# Mutational analysis of a nanobody designed against a YecA family protein

The starting design was a 112-residue nanobody (VHH), modelled with its CDR2 and nearby framework lying against a YecA family protein from Roseobacteraceae. All structures and outcomes were computed, not measured, with each effect judged by comparing the scores of predicted interfaces.

Target sequence (possibly a single domain): MDQSDQELDRLNALLHALPAENMPMALSELDGYIVGVLACPEMIPPSEWLPQVWGETGEAEFPDQQSAEETVGAVMAHYNSVVEAITGSLWVEPIY

Starting design: EVQLVESGGGLVQAGGSLRLSCVASGITLRDNSLAWYRQPPGNERDWVATIWGKAKMYADSVKGRFTVSRDNAKNTLYLQMNSLEPEDTATYYCWDRDYNIWGQGTLVTVSS

Predicted structure:
Amino acid sequence: MDQSDQELDRLNALLHALPAENMPMALSELDGYIVGVLACPEMIPPSEWLPQVWGETGEAEFPDQQSAEETVGAVMAHYNSVVEAITGSLWVEPIY
Amino acid sequence: EVQLVESGGGLVQAGGSLRLSCVASGITLRDNSLAWYRQPPGNERDWVATIWGKAKMYADSVKGRFTVSRDNAKNTLYLQMNSLEPEDTATYYCWDRDYNIWGQGTLVTVSS
């Protein structure tokens, strides 16, 4: 399995483990959300956009600190990968 | 000099409430990842809650009972603790992850 596929599978599992009553984002919603955040003319830092990933309350519960860090880390890694994809798209002029 | 100072601990009966404060000096808390940890007597330090910007994360053991918050104007981190149980007895520490600085701790004792 490709490393990026493993990372997406892990992220999907971590999002599903979030308390369903908070209505956290599914992976597909997270993708669109990140694109929207990056499209804003004003930079929105992770401290401002991350709460929406948890759900409407901006709160999440975890069994321990490691689980919380792992979930935040997976979300941030995915955010960075979307940044790379969008930056690469913008940098590569449409020749083909 | 950079310091974090916790206060608000004390003795409380089970079912009671306490509000802990962590006042920072020499640094600004606003954008930092801030956490509460607790160390029960004779045990390891356990994570309780983290606040980063508007994002709040909690240990399952405190779900629905504790609320972490920050007042940027007062440069203060808070932990509101409700429905306290004897298992919540511990020394509570605040931690600024960005500066890797701990407070000295405040003791909370919950009697049955």
């Amino acid at each position: 399995m490709d490393q990026s596929d493993q990372e997406l599978d892990r992220l999907n599992a971590l999002l599903h483990a979030l308390p369903a009553e908070n209505m956290p984002m599914a992976l597909s919603e997270l993708d669109g959300y990140i694109v929207g955040v990056l499209a804003c003319p004003e930079m929105i830092p992770p401290s401002e956009w991350l709460p929406q990933v948890w759900g409407e309350t901006g709160e999440a519960e975890f069994p321990d600190q490691q689980s919380a860090e792992e979930t935040v880390g997976a979300v941030m890694a995915h955010y960075n990968s979307v940044v790379e994809a969008i930056t690469g798209s913008l940098w590569v002029e449409p020749i083909y | 000099e950079v310091q974090l100072v916790e206060s608000g601990g004390g003795l409380v009966q089970a079912g009671g409430s306490l509000r802990l404060s962590c006042v920072a000096s020499g640094i600004t808390l606003r954008d930092n990842s801030l956490a509460w940890y607790r160390q029960p007597p004779g045990n390891e330090r356990d994570w309780v809650a983290t606040i980063w910007g508007k994002a709040k994360m909690y240990a399952d053991s405190v779900k629905g009972r504790f609320t972490v918050s920050r007042d940027n104007a007062k440069n203060t981190l808070y932990l509101q603790m409700n429905s306290l149980e004897p298992e919540d007895t511990a020394t509570y520490y605040c931690w600024d992850r960005d500066y890797n600085i701990w407070g000295q701790g405040t003791l909370v004792t919950v009697s049955s």

Numbering is sequential along each chain and follows no antibody scheme. Binder Lys56, Tyr58 and Asp60 formed backbone hydrogen bonds with target Gly58, Ala60 and Phe62, pairing with a short strand. On one side, binder Trp52, Lys54 and Ala55 covered the target helix around Pro46 to Pro51. Binder Trp47 and Met57 flanked target Phe62, and binder Lys63 made a salt bridge with target Glu21.

## 1. A55M

Binder Ala55, in CDR2, rested against target Leu50 and Pro51. The methionine design outperformed the start in silico and was carried forward. The longer side chain also reached target Trp54 and Val72, and binder Met57 gained target Ala68. Filling this hydrophobic patch probably outweighed the loss of binder Lys54's backbone hydrogen bond to target Ser47 and salt bridge to target Glu48.

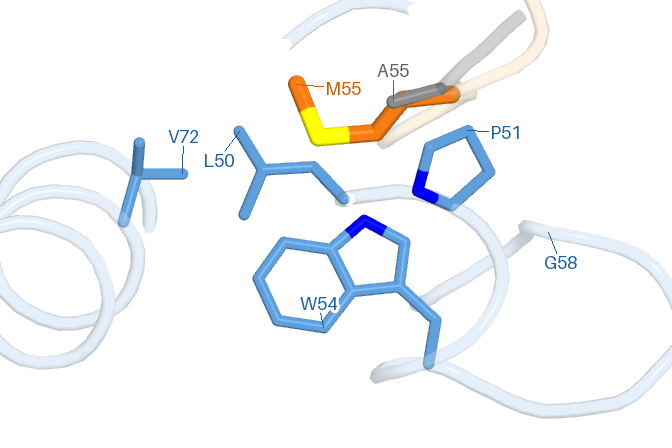
A55M, with the old side chain in gray, the new one in orange, and target Leu50, Pro51, Trp54 and Val72 in blue. The close-ups each come from a single predicted structure, whose polar contacts are dashed; only those that persist from model to model count as bonds in the text.

## 2. K54N

In the best design so far, CDR2 residue Lys54 leaned on target Pro51. Asparagine left the score essentially unchanged and was not kept. The Pro51 contact survived, suggesting that it did not need a positive charge. Elsewhere, binder Arg97 gained a salt bridge to target Glu69, while binder Tyr37 lost a hydrogen bond to target Gln65.

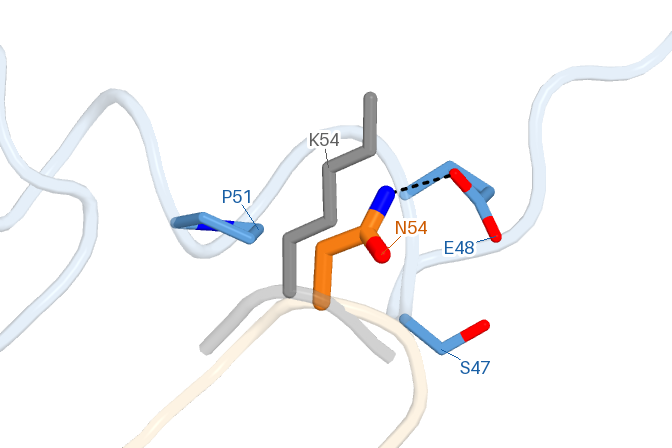
K54N beside target Ser47, Glu48 and Pro51.

## 3. Y58I

Binder Tyr58, in CDR2, lay against target Glu59 while its backbone bonded to target Ala60 and Phe62. Isoleucine was far inferior by the score, and the complex could not be modelled reliably. A flat ring may cover the paired strands in a way that a branched aliphatic group cannot.

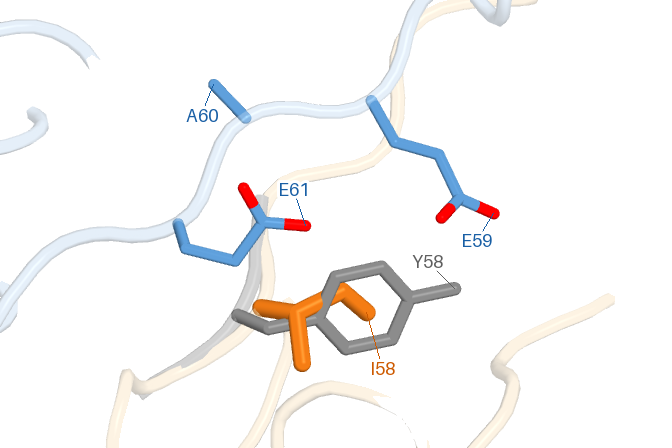
Y58I with target Glu59, Ala60 and Glu61.

## 4. K54T

Threonine replaced binder Lys54, the neighbour of target Pro51. This design scored level with the best so far, and lysine stayed. Threonine only grazed target Ser47, Pro51 and Gly58, so close packing here apparently mattered little.

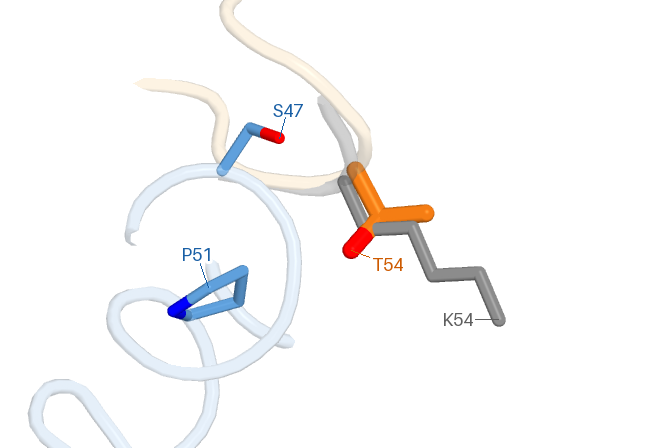
K54T near target Ser47 and Pro51.

## 5. N32E and M55A

Binder Asn32, in CDR1, had no persistent target contact, whereas Met55 touched target Leu50, Pro51, Trp54 and Val72. The pair underperformed in silico and was dropped. Glu32 found no steady partner, and Ala55 kept only target Leu50 and Pro51, with several contacts gained and lost elsewhere. Given design 1, shrinking position 55 was the likely cause, although an effect of N32E was not excluded.

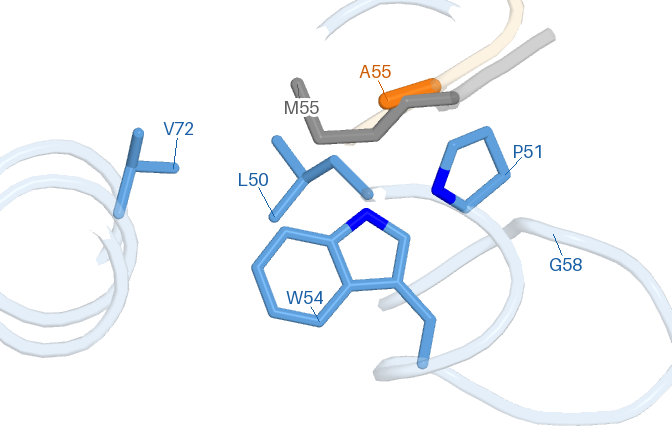
M55A facing target Leu50, Pro51, Trp54 and Val72.

## 6. W52L

Trp52 of CDR2 spanned target Pro46, Ser47 and Leu50. With leucine, the design underperformed by a wide margin in silico. No dependable placement emerged, perhaps because leucine, though hydrophobic, cannot cover as much helix as an indole ring.

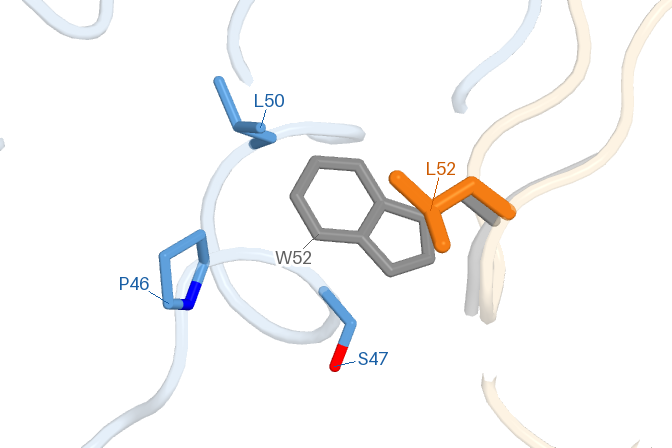
W52L against target Pro46, Ser47 and Leu50.

## 7. K56A

Binder Lys56, in CDR2, made backbone hydrogen bonds to target Gly58 and Ala60 and ran alongside target Glu59. The score placed alanine far below the best design so far, and the binding mode became uncertain. Alanine can form the same backbone bonds, so lysine's length, or its charge near an acidic strand, probably mattered.

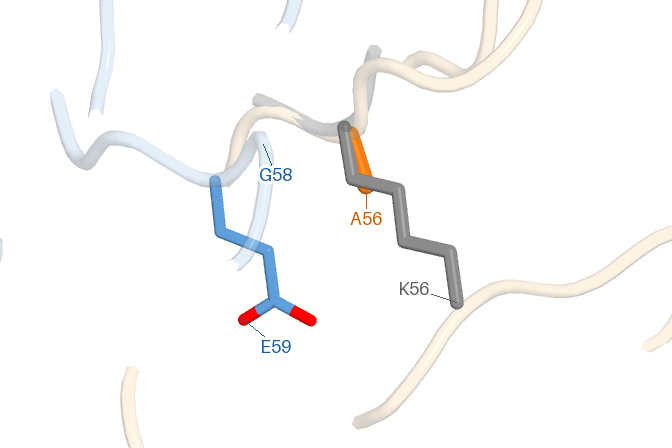
K56A, superimposed on the earlier design's pose, with target Gly58 and Glu59.

## 8. G53A

Gly53 of CDR2 only brushed target Ser47. Adding a methyl group made the design greatly inferior by the score, with no trustworthy complex. So light a contact did not explain this; the loop may need glycine's backbone freedom or small size.

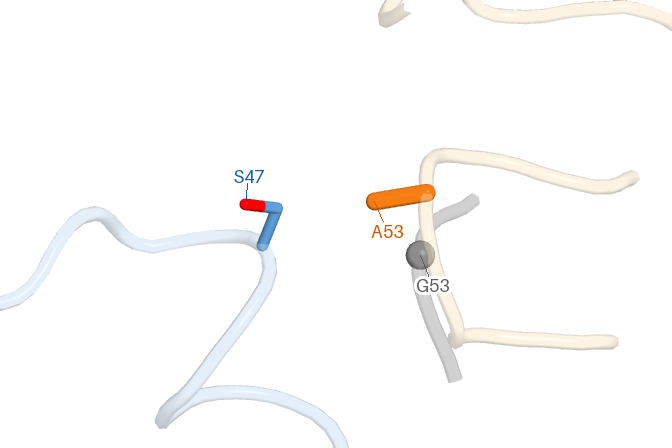
G53A next to target Ser47.

## 9. M55T and R97F

Binder Met55 occupied the patch of target Leu50, Pro51, Trp54 and Val72, while Arg97, in CDR3, scarcely reached target Glu69. Together the mutations underperformed severely in silico and left the nanobody's position unresolved. Short, polar threonine plausibly suited the patch poorly, but neither mutation was tested alone.

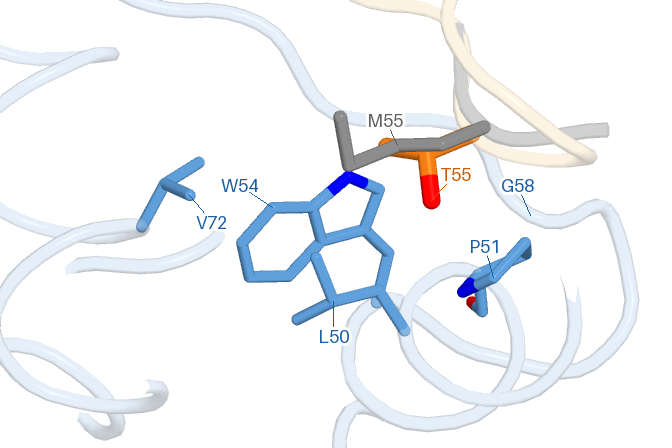
M55T, overlaid on the earlier design's pose, with target Leu50, Pro51, Trp54 and Val72.

## 10. N32D and Y58F

Binder Asn32 lacked a steady partner, and Tyr58 contacted target Glu59, Ala60 and Phe62. This combination was superior by the score, and both mutations joined A55M. Asp32 remained unengaged, Phe58 preserved the tyrosine's contacts, and binder Tyr37 gained packing against target Gln65. The hydroxyl seemed dispensable, but this comparison alone could not divide the credit.

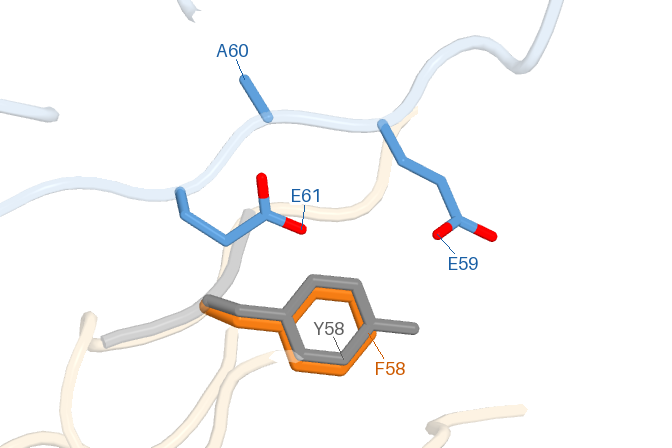
Y58F alongside target Glu59, Ala60 and Glu61.

## 11. W52L

In the new background, binder Trp52 still covered target Pro46, Ser47 and Leu50. Leucine again proved far inferior by the score and gave no reliable complex. The apparent need for a broad ring had persisted.

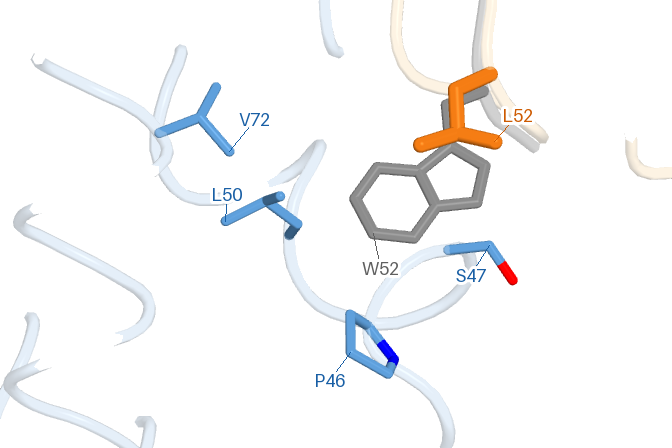
W52L with target Pro46, Ser47, Leu50 and Val72.

## 12. F58Y

Binder Phe58, which touched target Glu59 and paired with the target strand, reverted to tyrosine while Asp32 stayed. The reversion underperformed in silico, so phenylalanine was retained. Tyr58 kept the backbone bonds but lost the Glu59 contact. This isolated a benefit of phenylalanine, possibly because the ring sat better without a hydroxyl, although tyrosine had made that contact in earlier designs.

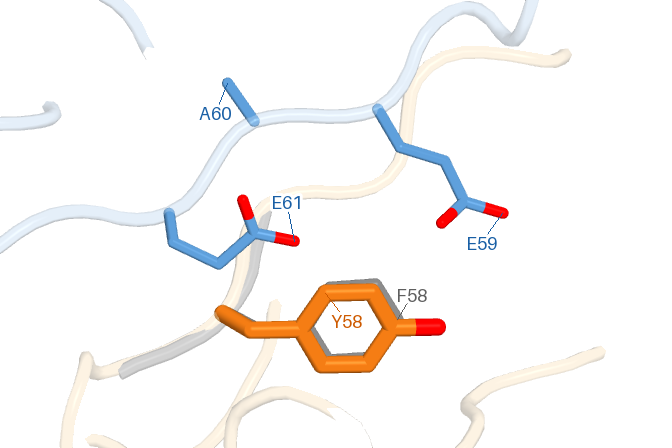
F58Y beside target Glu59, Ala60 and Glu61.

## 13. M55I

Isoleucine replaced binder Met55 against target Leu50, Pro51, Trp54 and Val72. In silico, the design underperformed heavily, and no credible binding arrangement was found. Hydrophobicity alone seemed insufficient: branching near the backbone may crowd a site that methionine's flexible chain can enter.

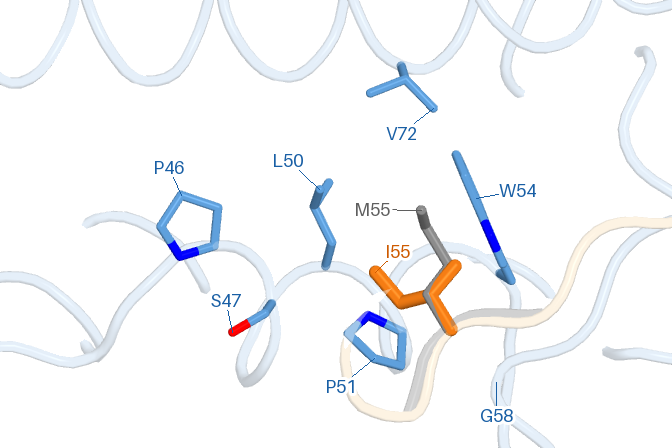
M55I, placed on the earlier design's pose, among target Leu50, Pro51, Trp54 and Val72.

## 14. A59I

Binder Ala59, at the end of CDR2, made only glancing contact with target Phe62. The isoleucine design outperformed the best so far in silico and replaced it. Ile59 reached Asp64 in the target loop following the strand, probably extending the buried surface.

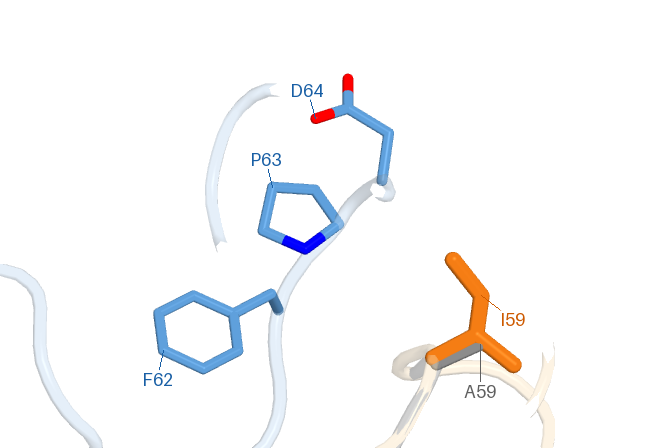
A59I near target Phe62, Pro63 and Asp64.

## 15. K54I

Binder Lys54 still leaned on target Pro51. Isoleucine here was inferior by the score and was discarded. It kept that contact, and binder Lys63 gained a salt bridge to target Glu61, so the contacts did not explain the decline. Since asparagine and threonine were tolerated, the position may prefer polar side chains.

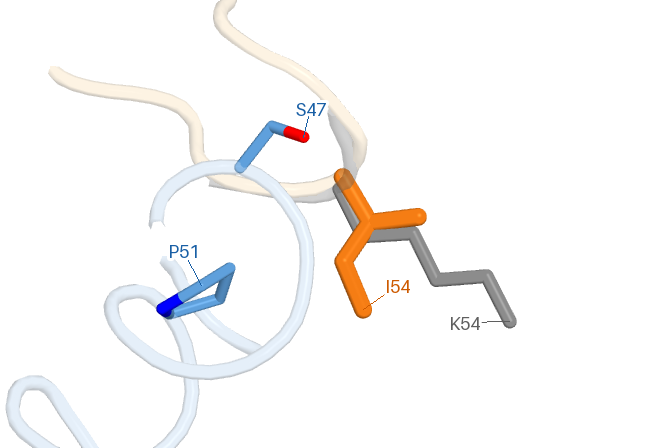
K54I with target Ser47 and Pro51.

## 16. K56P

Proline replaced binder Lys56, which bonded to the backbone of target Gly58 and Ala60 and touched target Glu59. By the score, the result was far inferior, with no well-defined complex. Proline lacks the amide hydrogen used in strand pairing and, like alanine, removes the lysine side chain; both losses probably contributed.

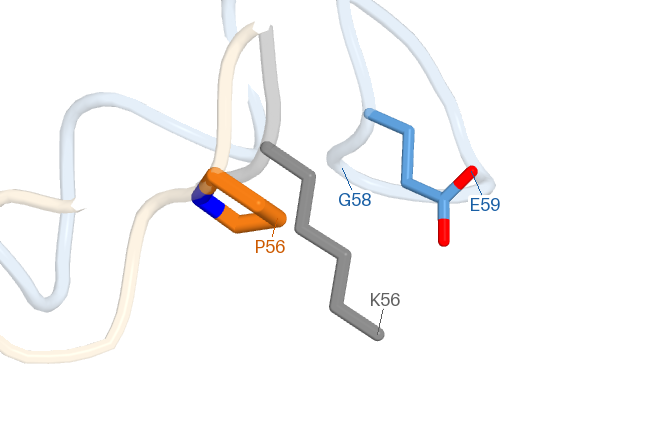
K56P next to target Gly58 and Glu59.

## Final design

Design 14, carrying N32D, A55M, Y58F and A59I, was the best overall. It far outperformed the start in silico, and its interface was predicted with confidence.

Final sequence: EVQLVESGGGLVQAGGSLRLSCVASGITLRDDSLAWYRQPPGNERDWVATIWGKMKMFIDSVKGRFTVSRDNAKNTLYLQMNSLEPEDTATYYCWDRDYNIWGQGTLVTVSS

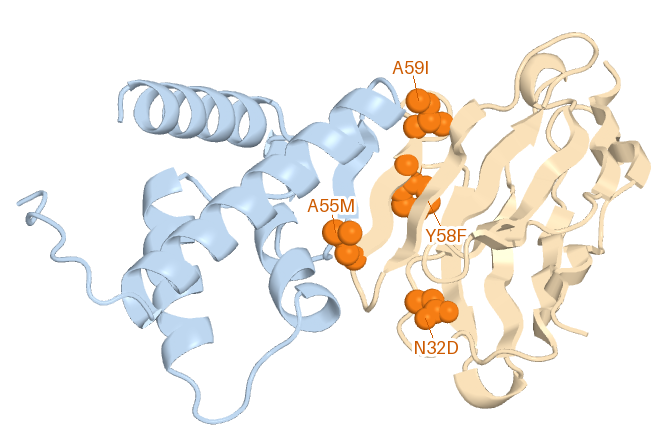
The final complex, with the target in pale blue, the binder in pale orange and the side chains that differ from the start as orange spheres.

## What the predictions favored

The predictions favored a binder whose residues 56, 58 and 60 paired backbone to backbone with target Gly58 to Phe62, flanked by hydrophobic packing. On the binder, this meant tryptophan at 52 against the helix, glycine at 53, a long unbranched methionine at 55, lysine at 56, an aromatic ring at 58 (preferably phenylalanine) and isoleucine rather than alanine at 59. Position 54 accepted each polar residue tried. Binder Tyr37, Trp47, Met57, Asp60 and Lys63 also contributed contacts but were never varied. The changes to avoid, by these predictions, were leucine at 52, alanine at 53, isoleucine at 54, short or β-branched residues at 55, alanine or proline at 56, and loss of the ring at 58.